# Designing a nanobody against ketosteroid isomerase

Target, ketosteroid isomerase from Brevundimonas: MTAPADTAIRALADRFIEAIQAGDTETVKACYDPAVVVWLNTAGVGVDRDANIEVLSGFIGKTSERHYQNRRVQTFPGGYVQQHLLKATHVKGPVLELAATLICQVQDGVIVRLDEYFDSAPLTAWYAQIKACA

Starting nanobody, numbered sequentially along the chain: EVQLVESGGGLVQPGGSLTLSCAASGFTVRSYVIAWYRQAPGKKRELVAGIFVDGYEKYADSVKGRFTISRDNAKNSVYLQMNSLRAEDTAVYYCAARRGVAVKKDEDYDYWGQGTLVTVSS

The predicted pose of the binder on its target:
Amino acid sequence: MTAPADTAIRALADRFIEAIQAGDTETVKACYDPAVVVWLNTAGVGVDRDANIEVLSGFIGKTSERHYQNRRVQTFPGGYVQQHLLKATHVKGPVLELAATLICQVQDGVIVRLDEYFDSAPLTAWYAQIKACA
Amino acid sequence: EVQLVESGGGLVQPGGSLTLSCAASGFTVRSYVIAWYRQAPGKKRELVAGIFVDGYEKYADSVKGRFTISRDNAKNSVYLQMNSLRAEDTAVYYCAARRGVAVKKDEDYDYWGQGTLVTVSS
Repeated sequence: MTAPADTAIRALADRFIEAIQAGDTETVKACYDPAVVVWLNTAGVGVDRDANIEVLSGFIGKTSERHYQNRRVQTFPGGYVQQHLLKATHVKGPVLELAATLICQVQDGVIVRLDEYFDSAPLTAWYAQIKACA
Repeated sequence: EVQLVESGGGLVQPGGSLTLSCAASGFTVRSYVIAWYRQAPGKKRELVAGIFVDGYEKYADSVKGRFTISRDNAKNSVYLQMNSLRAEDTAVYYCAARRGVAVKKDEDYDYWGQGTLVTVSS
């Protein structure tokens, strides 16, 4: 069950999440292959690395805290699945709690494909709360 | 009992080189994120370099291209090779270790060494 590949994939998954929590976009970028495809179920189309980093940078800039809670990571040959609750605090105060699942394909120590699944209703509600802050 | 012991500090001329060592006991460095921090008099402690469990290396901008972190799992040790040293590199250098994903920013390390002094002076 525990192989060297499993350990390396778990270490990558940990570094990826830690970098996001820290707002360390350089380390997040280094977790991706230059040709990575990042796909979100809400968009229905994948984006490239630089587009994903731009969106993430915006999210980091709007939030004072980001915590990935209740993380469960399960590896498979060539990748991993992660379930988590993202708890993020907007700089104006409103708190996002967004449950999500990531399915990541890994080659040569980097993520080559990331699929993210989540219900967008908490995100919509969060944006409405932020808009109501005057 | 867990220990991190730094060594290799000393007095060196500008432009010179020095290798710091961090020997760990009580845990396996392979399973930890290991970092070097430094603190100059009157300044905040700052990250210099880190090596993650998967081997990814991170460097402060001020030392990129001059310093190299490395890990020797057989000797349970981490090293900091410092080249092209400058006066502003003068500081006490600390080795630090943590497991898993950091919850708090920057200083969320489980174990710290006592430090080794590096002085860069003409």

All structures and outcomes here are computed predictions, and none has been measured in an experiment.

## CDR2 and CDR3 against the target's helices

Problem 1. In the starting nanobody, the first reference, Tyr56 rests on target Arg15, Thr27 and Ala30, Val101 lies against target Asp14, Ile17 and Glu18, and Val103 grazes target His67. How does Tyr56Arg/Val101Ala/Val103Pro fare?

Solution. It scores far below the reference, with no reliable binding position. Arginine may be repelled by target Arg15, and alanine offers less packing surface, but the mutations' effects cannot be separated.

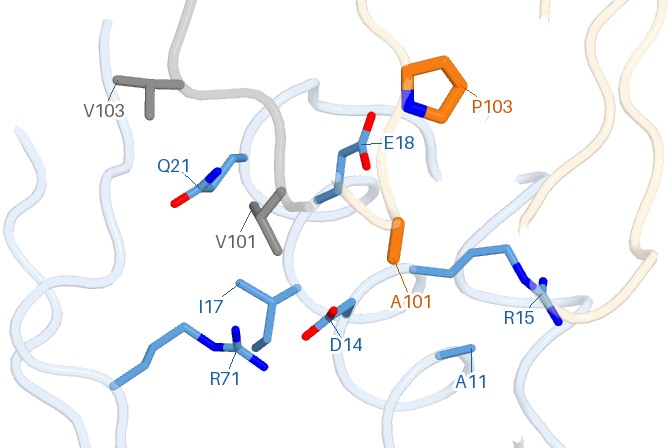
Val101Ala/Val103Pro is overlaid on the reference pose, with old side chains gray, new ones orange and target residues, including Asp14, Ile17 and Glu18, blue. Each close-up shows one of several predicted models, with close polar atoms joined by dashes; the text counts only contacts that most of the models share.

Problem 2. Val101Gly removes the side chain lying against target Asp14, Ile17 and Glu18. What does this do by itself?

Solution. Predicted binding is greatly reduced, and the nanobody's placement becomes uncertain. In this loop sequence, probably nothing compensates for the lost packing and added flexibility.

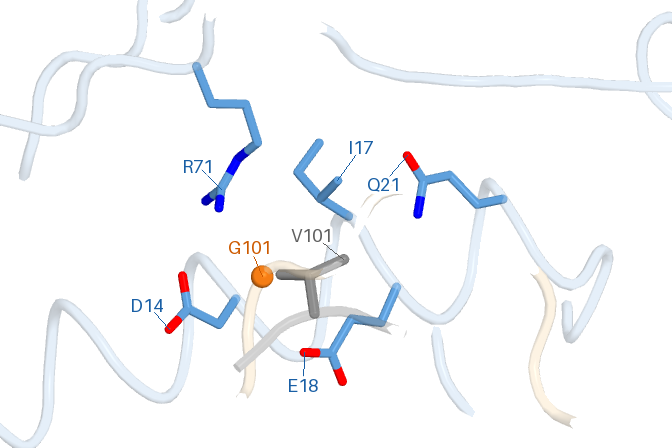
Val101Gly is shown with target Asp14, Ile17 and Glu18.

Problem 3. Binder Phe52 and Tyr56 both lean on target Arg15, while Gly100 brushes target Asp14 and Glu18. What follows from Phe52Leu/Tyr56Leu/Gly100Pro?

Solution. The predicted loss is large, and no dependable complex emerges. Leucines may cover arginine's flat charged group less well than rings do, or proline may distort CDR3.

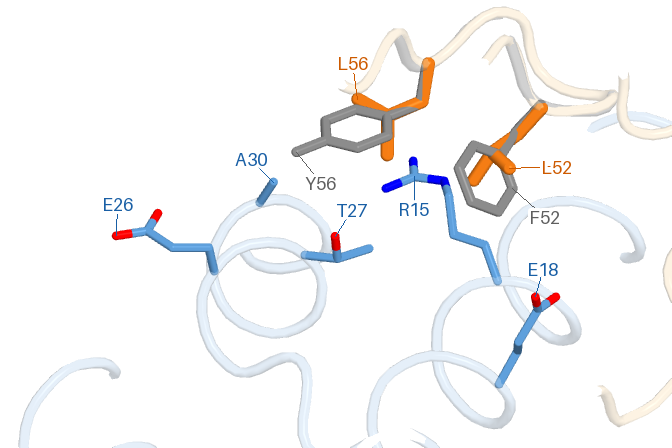
Phe52Leu/Tyr56Leu is overlaid on the reference pose near target Arg15, Thr27 and Ala30.

Problem 4. Binder Asp54 touches target Ala11 and forms a salt bridge with target Arg15. How does Asp54Tyr compare?

Solution. It scores far below the reference and cannot be placed reliably. The likely cost is trading a compact, negative partner for the arginine for a bulky, neutral ring.

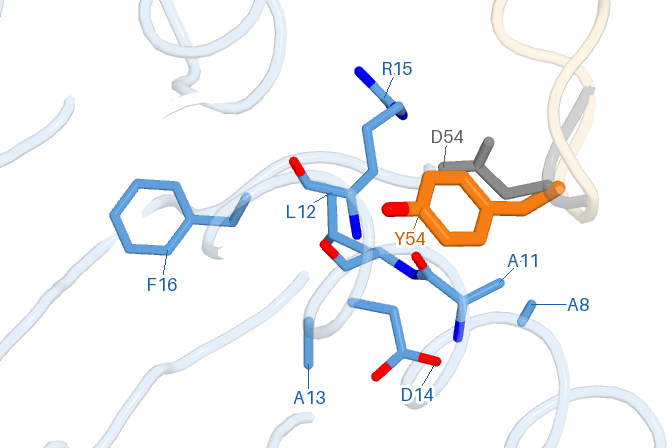
Asp54Tyr is overlaid on the reference pose near target Ala11 and Arg15.

Problem 5. Tyr56Glu puts an acid where the ring meets target Arg15, Thr27 and Ala30. What is the effect?

Solution. The mutation is predicted to diminish binding sharply, leaving no clear pose. A charge complementary to the arginine apparently cannot replace the ring's broad contact.

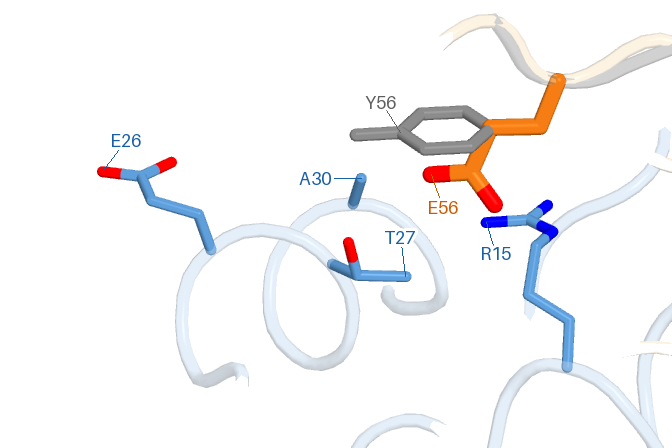
Tyr56Glu is overlaid on the reference pose near target Arg15, Thr27 and Ala30.

## The loops around target Asp14, Arg15 and Glu18

Problem 6. Binder Gly100 skims target Asp14 and Glu18, Val101 rests on both and on target Ile17, and Val103 just reaches target His67. How does Gly100Ser/Val101Gly/Val103Ala score?

Solution. It scores above the reference and replaces it. Binder Ser100 touches and hydrogen-bonds to target Asp14, while the backbones of Gly101 and Ala103 bond to target Glu18 and Gln21, respectively. Binder Ala102 gives up its packing on target Glu18 and its bond to target Gln21. Since Val101Gly alone is a large loss, its neighbours probably let the loop settle differently, exchanging side-chain packing for hydrogen bonds.

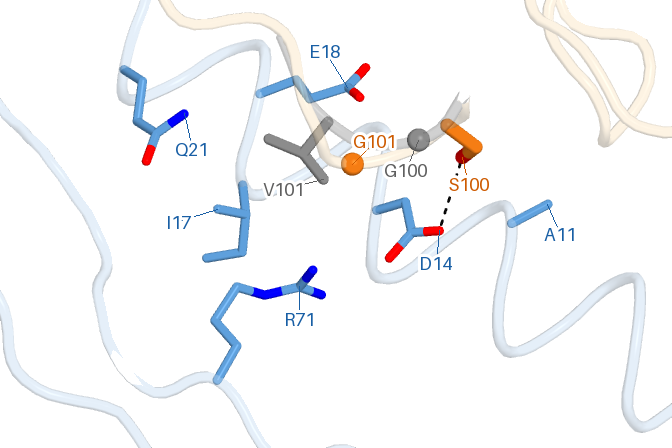
Gly100Ser/Val101Gly is shown with target Asp14, Glu18 and Gln21.

Problem 7. Binder Asp54 still contacts target Ala11 and pairs with target Arg15. What does Asp54Leu do?

Solution. Predicted binding is greatly reduced, without a trustworthy pose. Leucine resembles aspartate in shape but is nonpolar, which suggests that the carboxylate matters here.

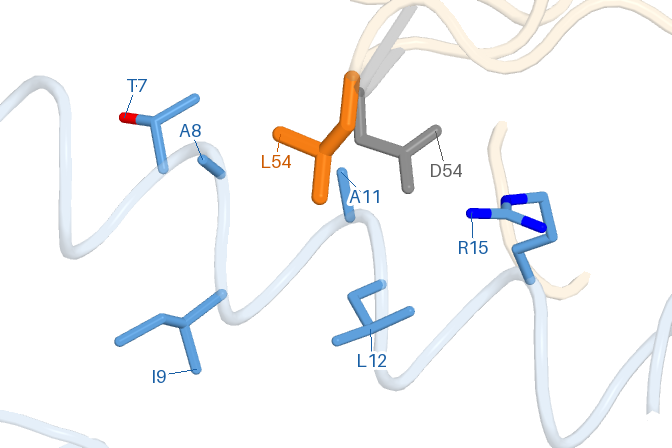
Asp54Leu is overlaid on the reference pose near target Ala11, Leu12 and Arg15.

Problem 8. Binder Arg30 has no steady contact, Asp54 meets target Ala11 and Arg15, and Tyr56 lies on target Arg15 and Ala30. How does Arg30Gly/Asp54Tyr/Tyr56Phe fare?

Solution. This is a large predicted loss, with the complex unresolved. Asp54Tyr, already damaging alone, could account for it, so the trial says little about the other mutations.

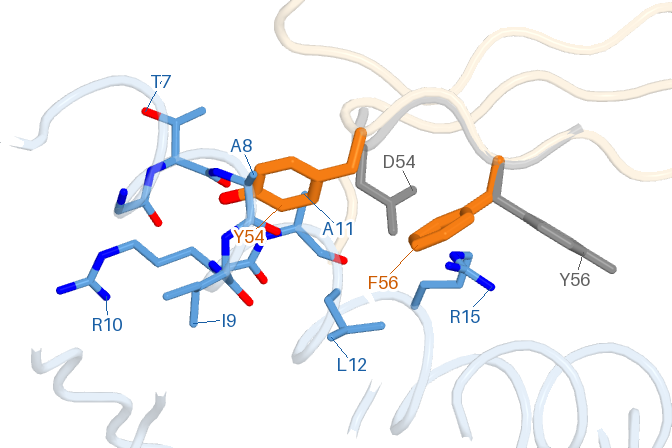
Asp54Tyr/Tyr56Phe is overlaid on the reference pose near target Ala8, Ala11 and Arg15.

Problem 9. Binder Gly101 hydrogen-bonds to target Glu18 through its backbone. What happens with Gly101His?

Solution. The variant scores far below the reference and has no convincing placement. A side chain here may disturb the loop shape that presents the backbone to the glutamate.

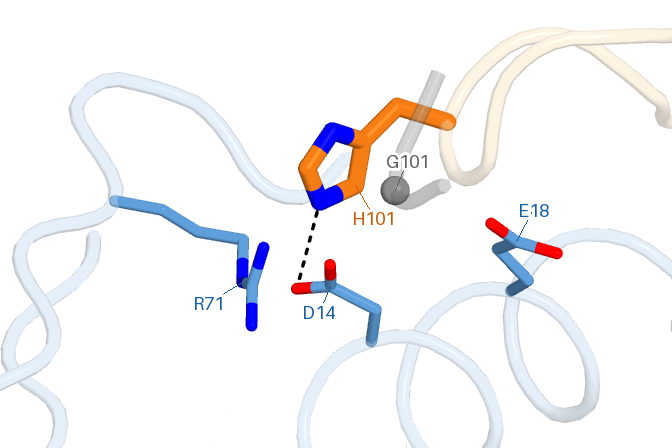
Gly101His is shown with target Asp14, Glu18 and Arg71.

Problem 10. Binder Phe52 leans on target Arg15, and the backbones of Gly101 and Ala102 bond to target Glu18. How does Phe52Asn/Gly101Phe/Ala102Gly compare?

Solution. Predicted binding is much reduced, and the nanobody is modelled in a different pose. Its Asn52 bonds to the backbone of target Gly46, Phe101 rests on target Gln107 and Val112, and the Gly102 backbone bonds to target Asp33. The move probably reflects a spoiled fit at the original site.

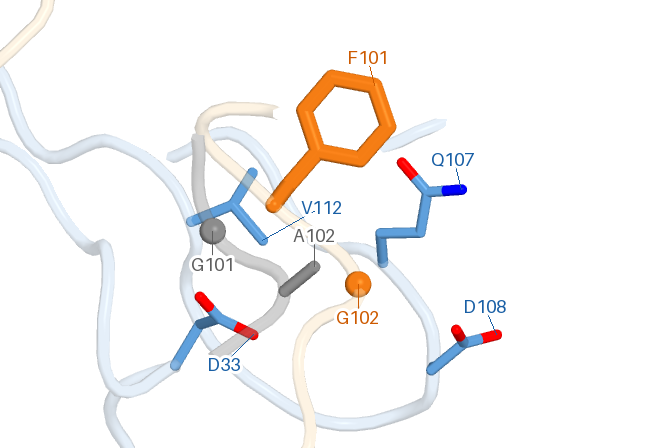
Gly101Phe/Ala102Gly is shown near target Asp33, Gln107 and Val112, with the reference overlaid on the variant's pose.

Problem 11. Phe52Tyr adds a hydroxyl to the ring lying on target Arg15. What is the result?

Solution. It is predicted to boost binding, and the variant becomes the reference. Binder Tyr52 keeps the same arginine contact and shows no new hydrogen bond, so the contacts do not explain the gain.

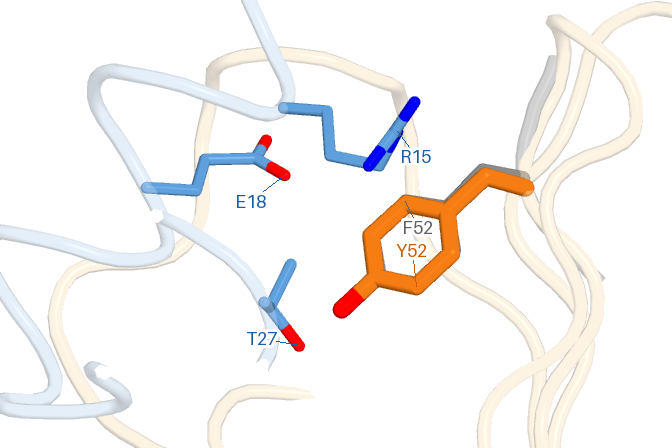
Phe52Tyr is shown with target Arg15, Glu18 and Thr27.

Problem 12. Gly101Tyr places a large ring on a residue whose backbone bonds to target Glu18. How does it score?

Solution. It scores below the reference. Binder Tyr101 keeps that bond, lies against target Ile17, Tyr68 and Arg71, and hydrogen-bonds to the backbone of target Tyr68. However, binder Ala103 loses its packing on target Glu18 and its bond to target Gln21. The ring's contacts seem not to repay the disturbance further along the loop.

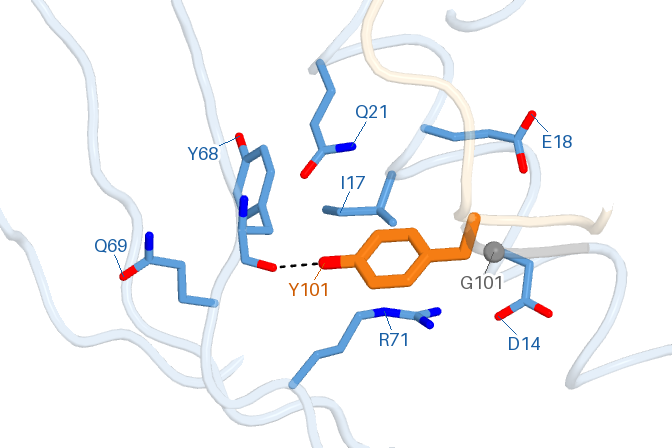
Gly101Tyr is shown with target Ile17, Glu18, Tyr68 and Arg71.

## The edge at target His67 and the helical centre

Problem 13. Binder Lys104 rests on target His67, whereas Arg30 and Lys105 have no consistent partner. What does Arg30Ser/Lys104Arg/Lys105Arg do?

Solution. Predicted binding is improved, and all three mutations join the reference. Binder Arg104 still rests on target His67, now hydrogen-bonds to it, and forms a salt bridge with target Glu65. Binder Arg105 grazes target Ala22, and Ser30 makes no steady contact. Meanwhile, binder Asp54 leaves target Ala11, and Asp106 approaches the like-charged target Asp24. The reach and extra hydrogen-bond donors of Arg104 plausibly explain the gain, though no trial isolates it.

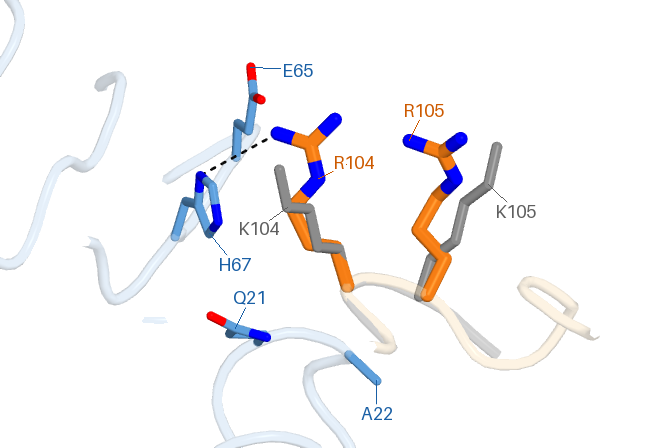
Lys104Arg/Lys105Arg is shown with target Ala22, Glu65 and His67.

Problem 14. Binder Tyr52 and Asp54 engage target Arg15, and Ser100 bonds to target Asp14. How does Tyr52Phe/Asp54Ile/Ser100Pro fare?

Solution. A large predicted loss results, with no reliable arrangement of the pair. Each mutation could contribute, since they undo an earlier gain, remove the salt-bridging charge and take away serine's hydroxyl.

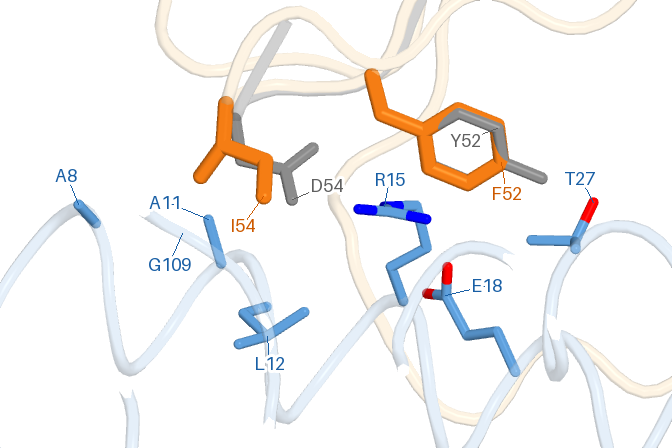
Tyr52Phe/Asp54Ile is overlaid on the reference pose near target Ala11, Arg15 and Glu18.

Problem 15. Binder Tyr56 spans target Arg15, Thr27 and Ala30. What does a different ring, Tyr56His, do here?

Solution. It is predicted to diminish binding greatly. Binder His56 keeps only the contact with target Arg15, and Asp106 no longer sits near target Asp24. The smaller, more polar ring probably cannot cover target Thr27 and Ala30 as tyrosine does.

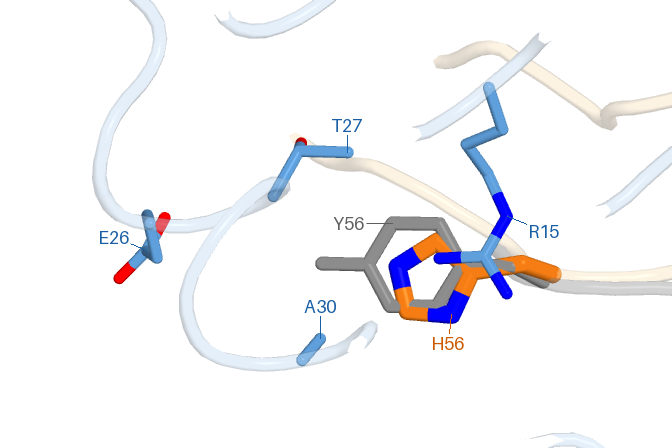
Tyr56His is shown with target Arg15, Thr27 and Ala30.

Problem 16. Binder Gly101 bonds to target Glu18, Arg105 brushes target Ala22, and Asp106 lies near target Asp24. How does Gly101Ala/Arg105Lys/Asp106Glu score?

Solution. It scores far below the reference. The binder's Ala101 backbone bonds to target Glu18 and Gln21, and Asp54 gains packing on target Ala11 and Arg15, but Lys105 and Glu106 lack steady contacts. Binder Ala102 loses its bond to target Glu18, and Ala103 loses its packing there and its bond to target Gln21. Even a methyl group at position 101 may shift this loop, although the other mutations could share the blame.

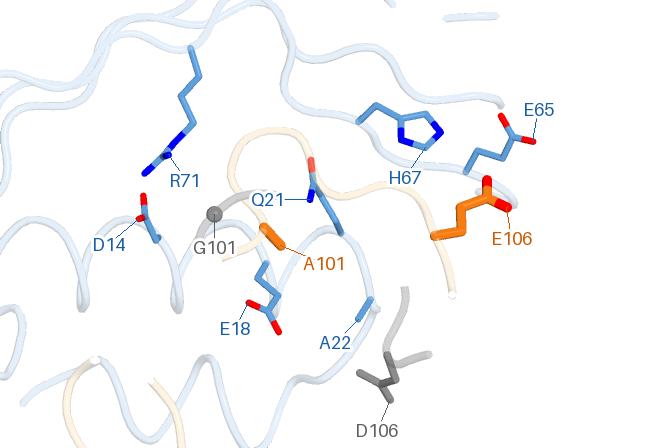
Gly101Ala/Asp106Glu is shown with target Glu18, Gln21 and Ala22.

Problem 17. Binder Arg99 skims target Glu18, Ser100 bonds to target Asp14, and Arg104 engages target Glu65 and His67. What follows from Arg99Lys/Ser100Ile/Arg104Lys?

Solution. Predicted binding is sharply reduced. Binder Ile100 lies on target Asp14, Arg15 and Glu18 without a hydrogen bond, Lys104 only grazes target Ala22 and His67, and Lys99 has no steady partner. Binder Asp54 gains, and Ala102 and Ala103 lose, the same contacts as in the previous trial. Extra packing appears to be a poor substitute for the polar bonds.

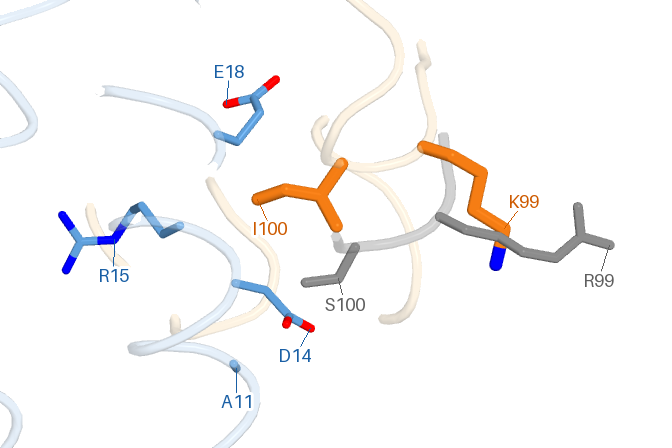
Arg99Lys/Ser100Ile is shown with target Asp14, Arg15 and Glu18.

Problem 18. Binder Arg98 forms a salt bridge with target Glu18. Binder Ala103 rests on that glutamate and bonds through its backbone to it and to target Gln21, while Arg105 brushes target Ala22. How does Arg98Tyr/Ala103Ile/Arg105Lys compare?

Solution. The predicted loss is large. Binder Tyr98 touches and hydrogen-bonds to target Glu18, Ile103 merely grazes target Tyr68, Lys105 rests on target His67, and Asp54 gains packing on target Arg15. Binder Ser100 and Arg104 lose their packing, and Ala102 its backbone bond. Removing the charge pair and enlarging position 103 may together unseat CDR3.

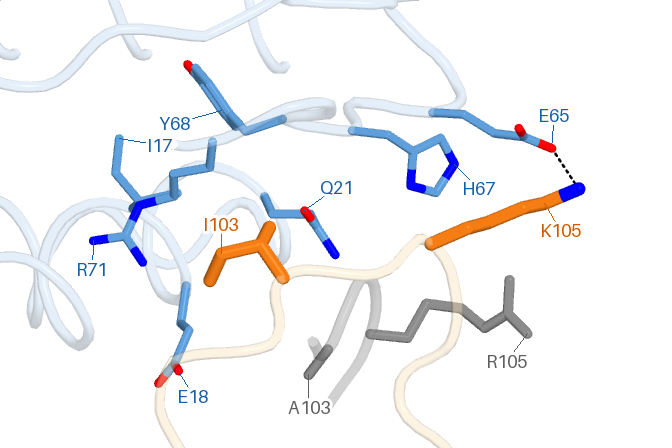
Ala103Ile/Arg105Lys is shown near target Glu18, His67 and Tyr68, with the reference overlaid on the variant's pose.

## The whole interface

The best design comes from trial 13 and carries Arg30Ser/Phe52Tyr/Gly100Ser/Val101Gly/Val103Ala/Lys104Arg/Lys105Arg. It scores far above the start, and its interface is predicted with confidence.

Its sequence: EVQLVESGGGLVQPGGSLTLSCAASGFTVSSYVIAWYRQAPGKKRELVAGIYVDGYEKYADSVKGRFTISRDNAKNSVYLQMNSLRAEDTAVYYCAARRSGAARRDEDYDYWGQGTLVTVSS

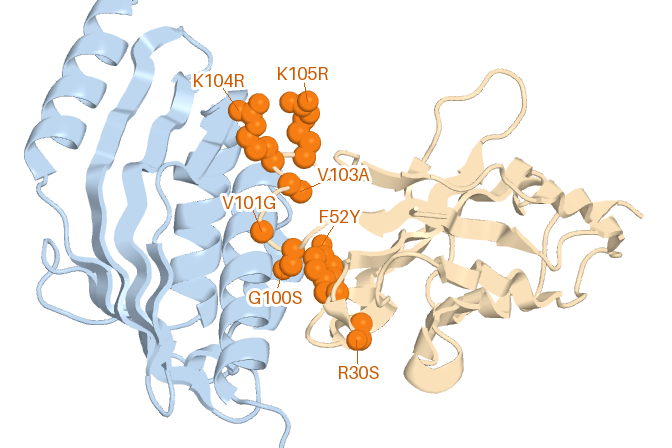
The final complex shows the target in pale blue and the binder in pale orange, with side chains that differ from the start as orange spheres.

In CDR2, the predictions favor surrounding target Arg15 with aromatic rings and a negative charge. Tyrosine is preferred to phenylalanine at binder position 52, Asp54 supplies the salt bridge, and Tyr56 extends to target Thr27 and Ala30. Binder Val53 on target Ala11 and the salt bridge from binder Lys58 to target Asp24 persist, though neither is tested.

In CDR3, they favor small residues between two arginines that meet target acids: Arg98 at target Glu18, and Arg104 at target Glu65 beside His67. Binder Ser100 bonds to target Asp14, while Gly101, Ala102 and Ala103 offer their backbone to target Glu18, with Ala103 also reaching target Gln21. These small residues are favored as a set, since glycine at position 101 alone is a large predicted loss.

The predictions argue against uncharged replacements for binder Asp54, smaller polar replacements for Tyr56, and a side chain at position 101 once the loop relies on its backbone. Added packing is best avoided when it costs these hydrogen bonds and salt bridges.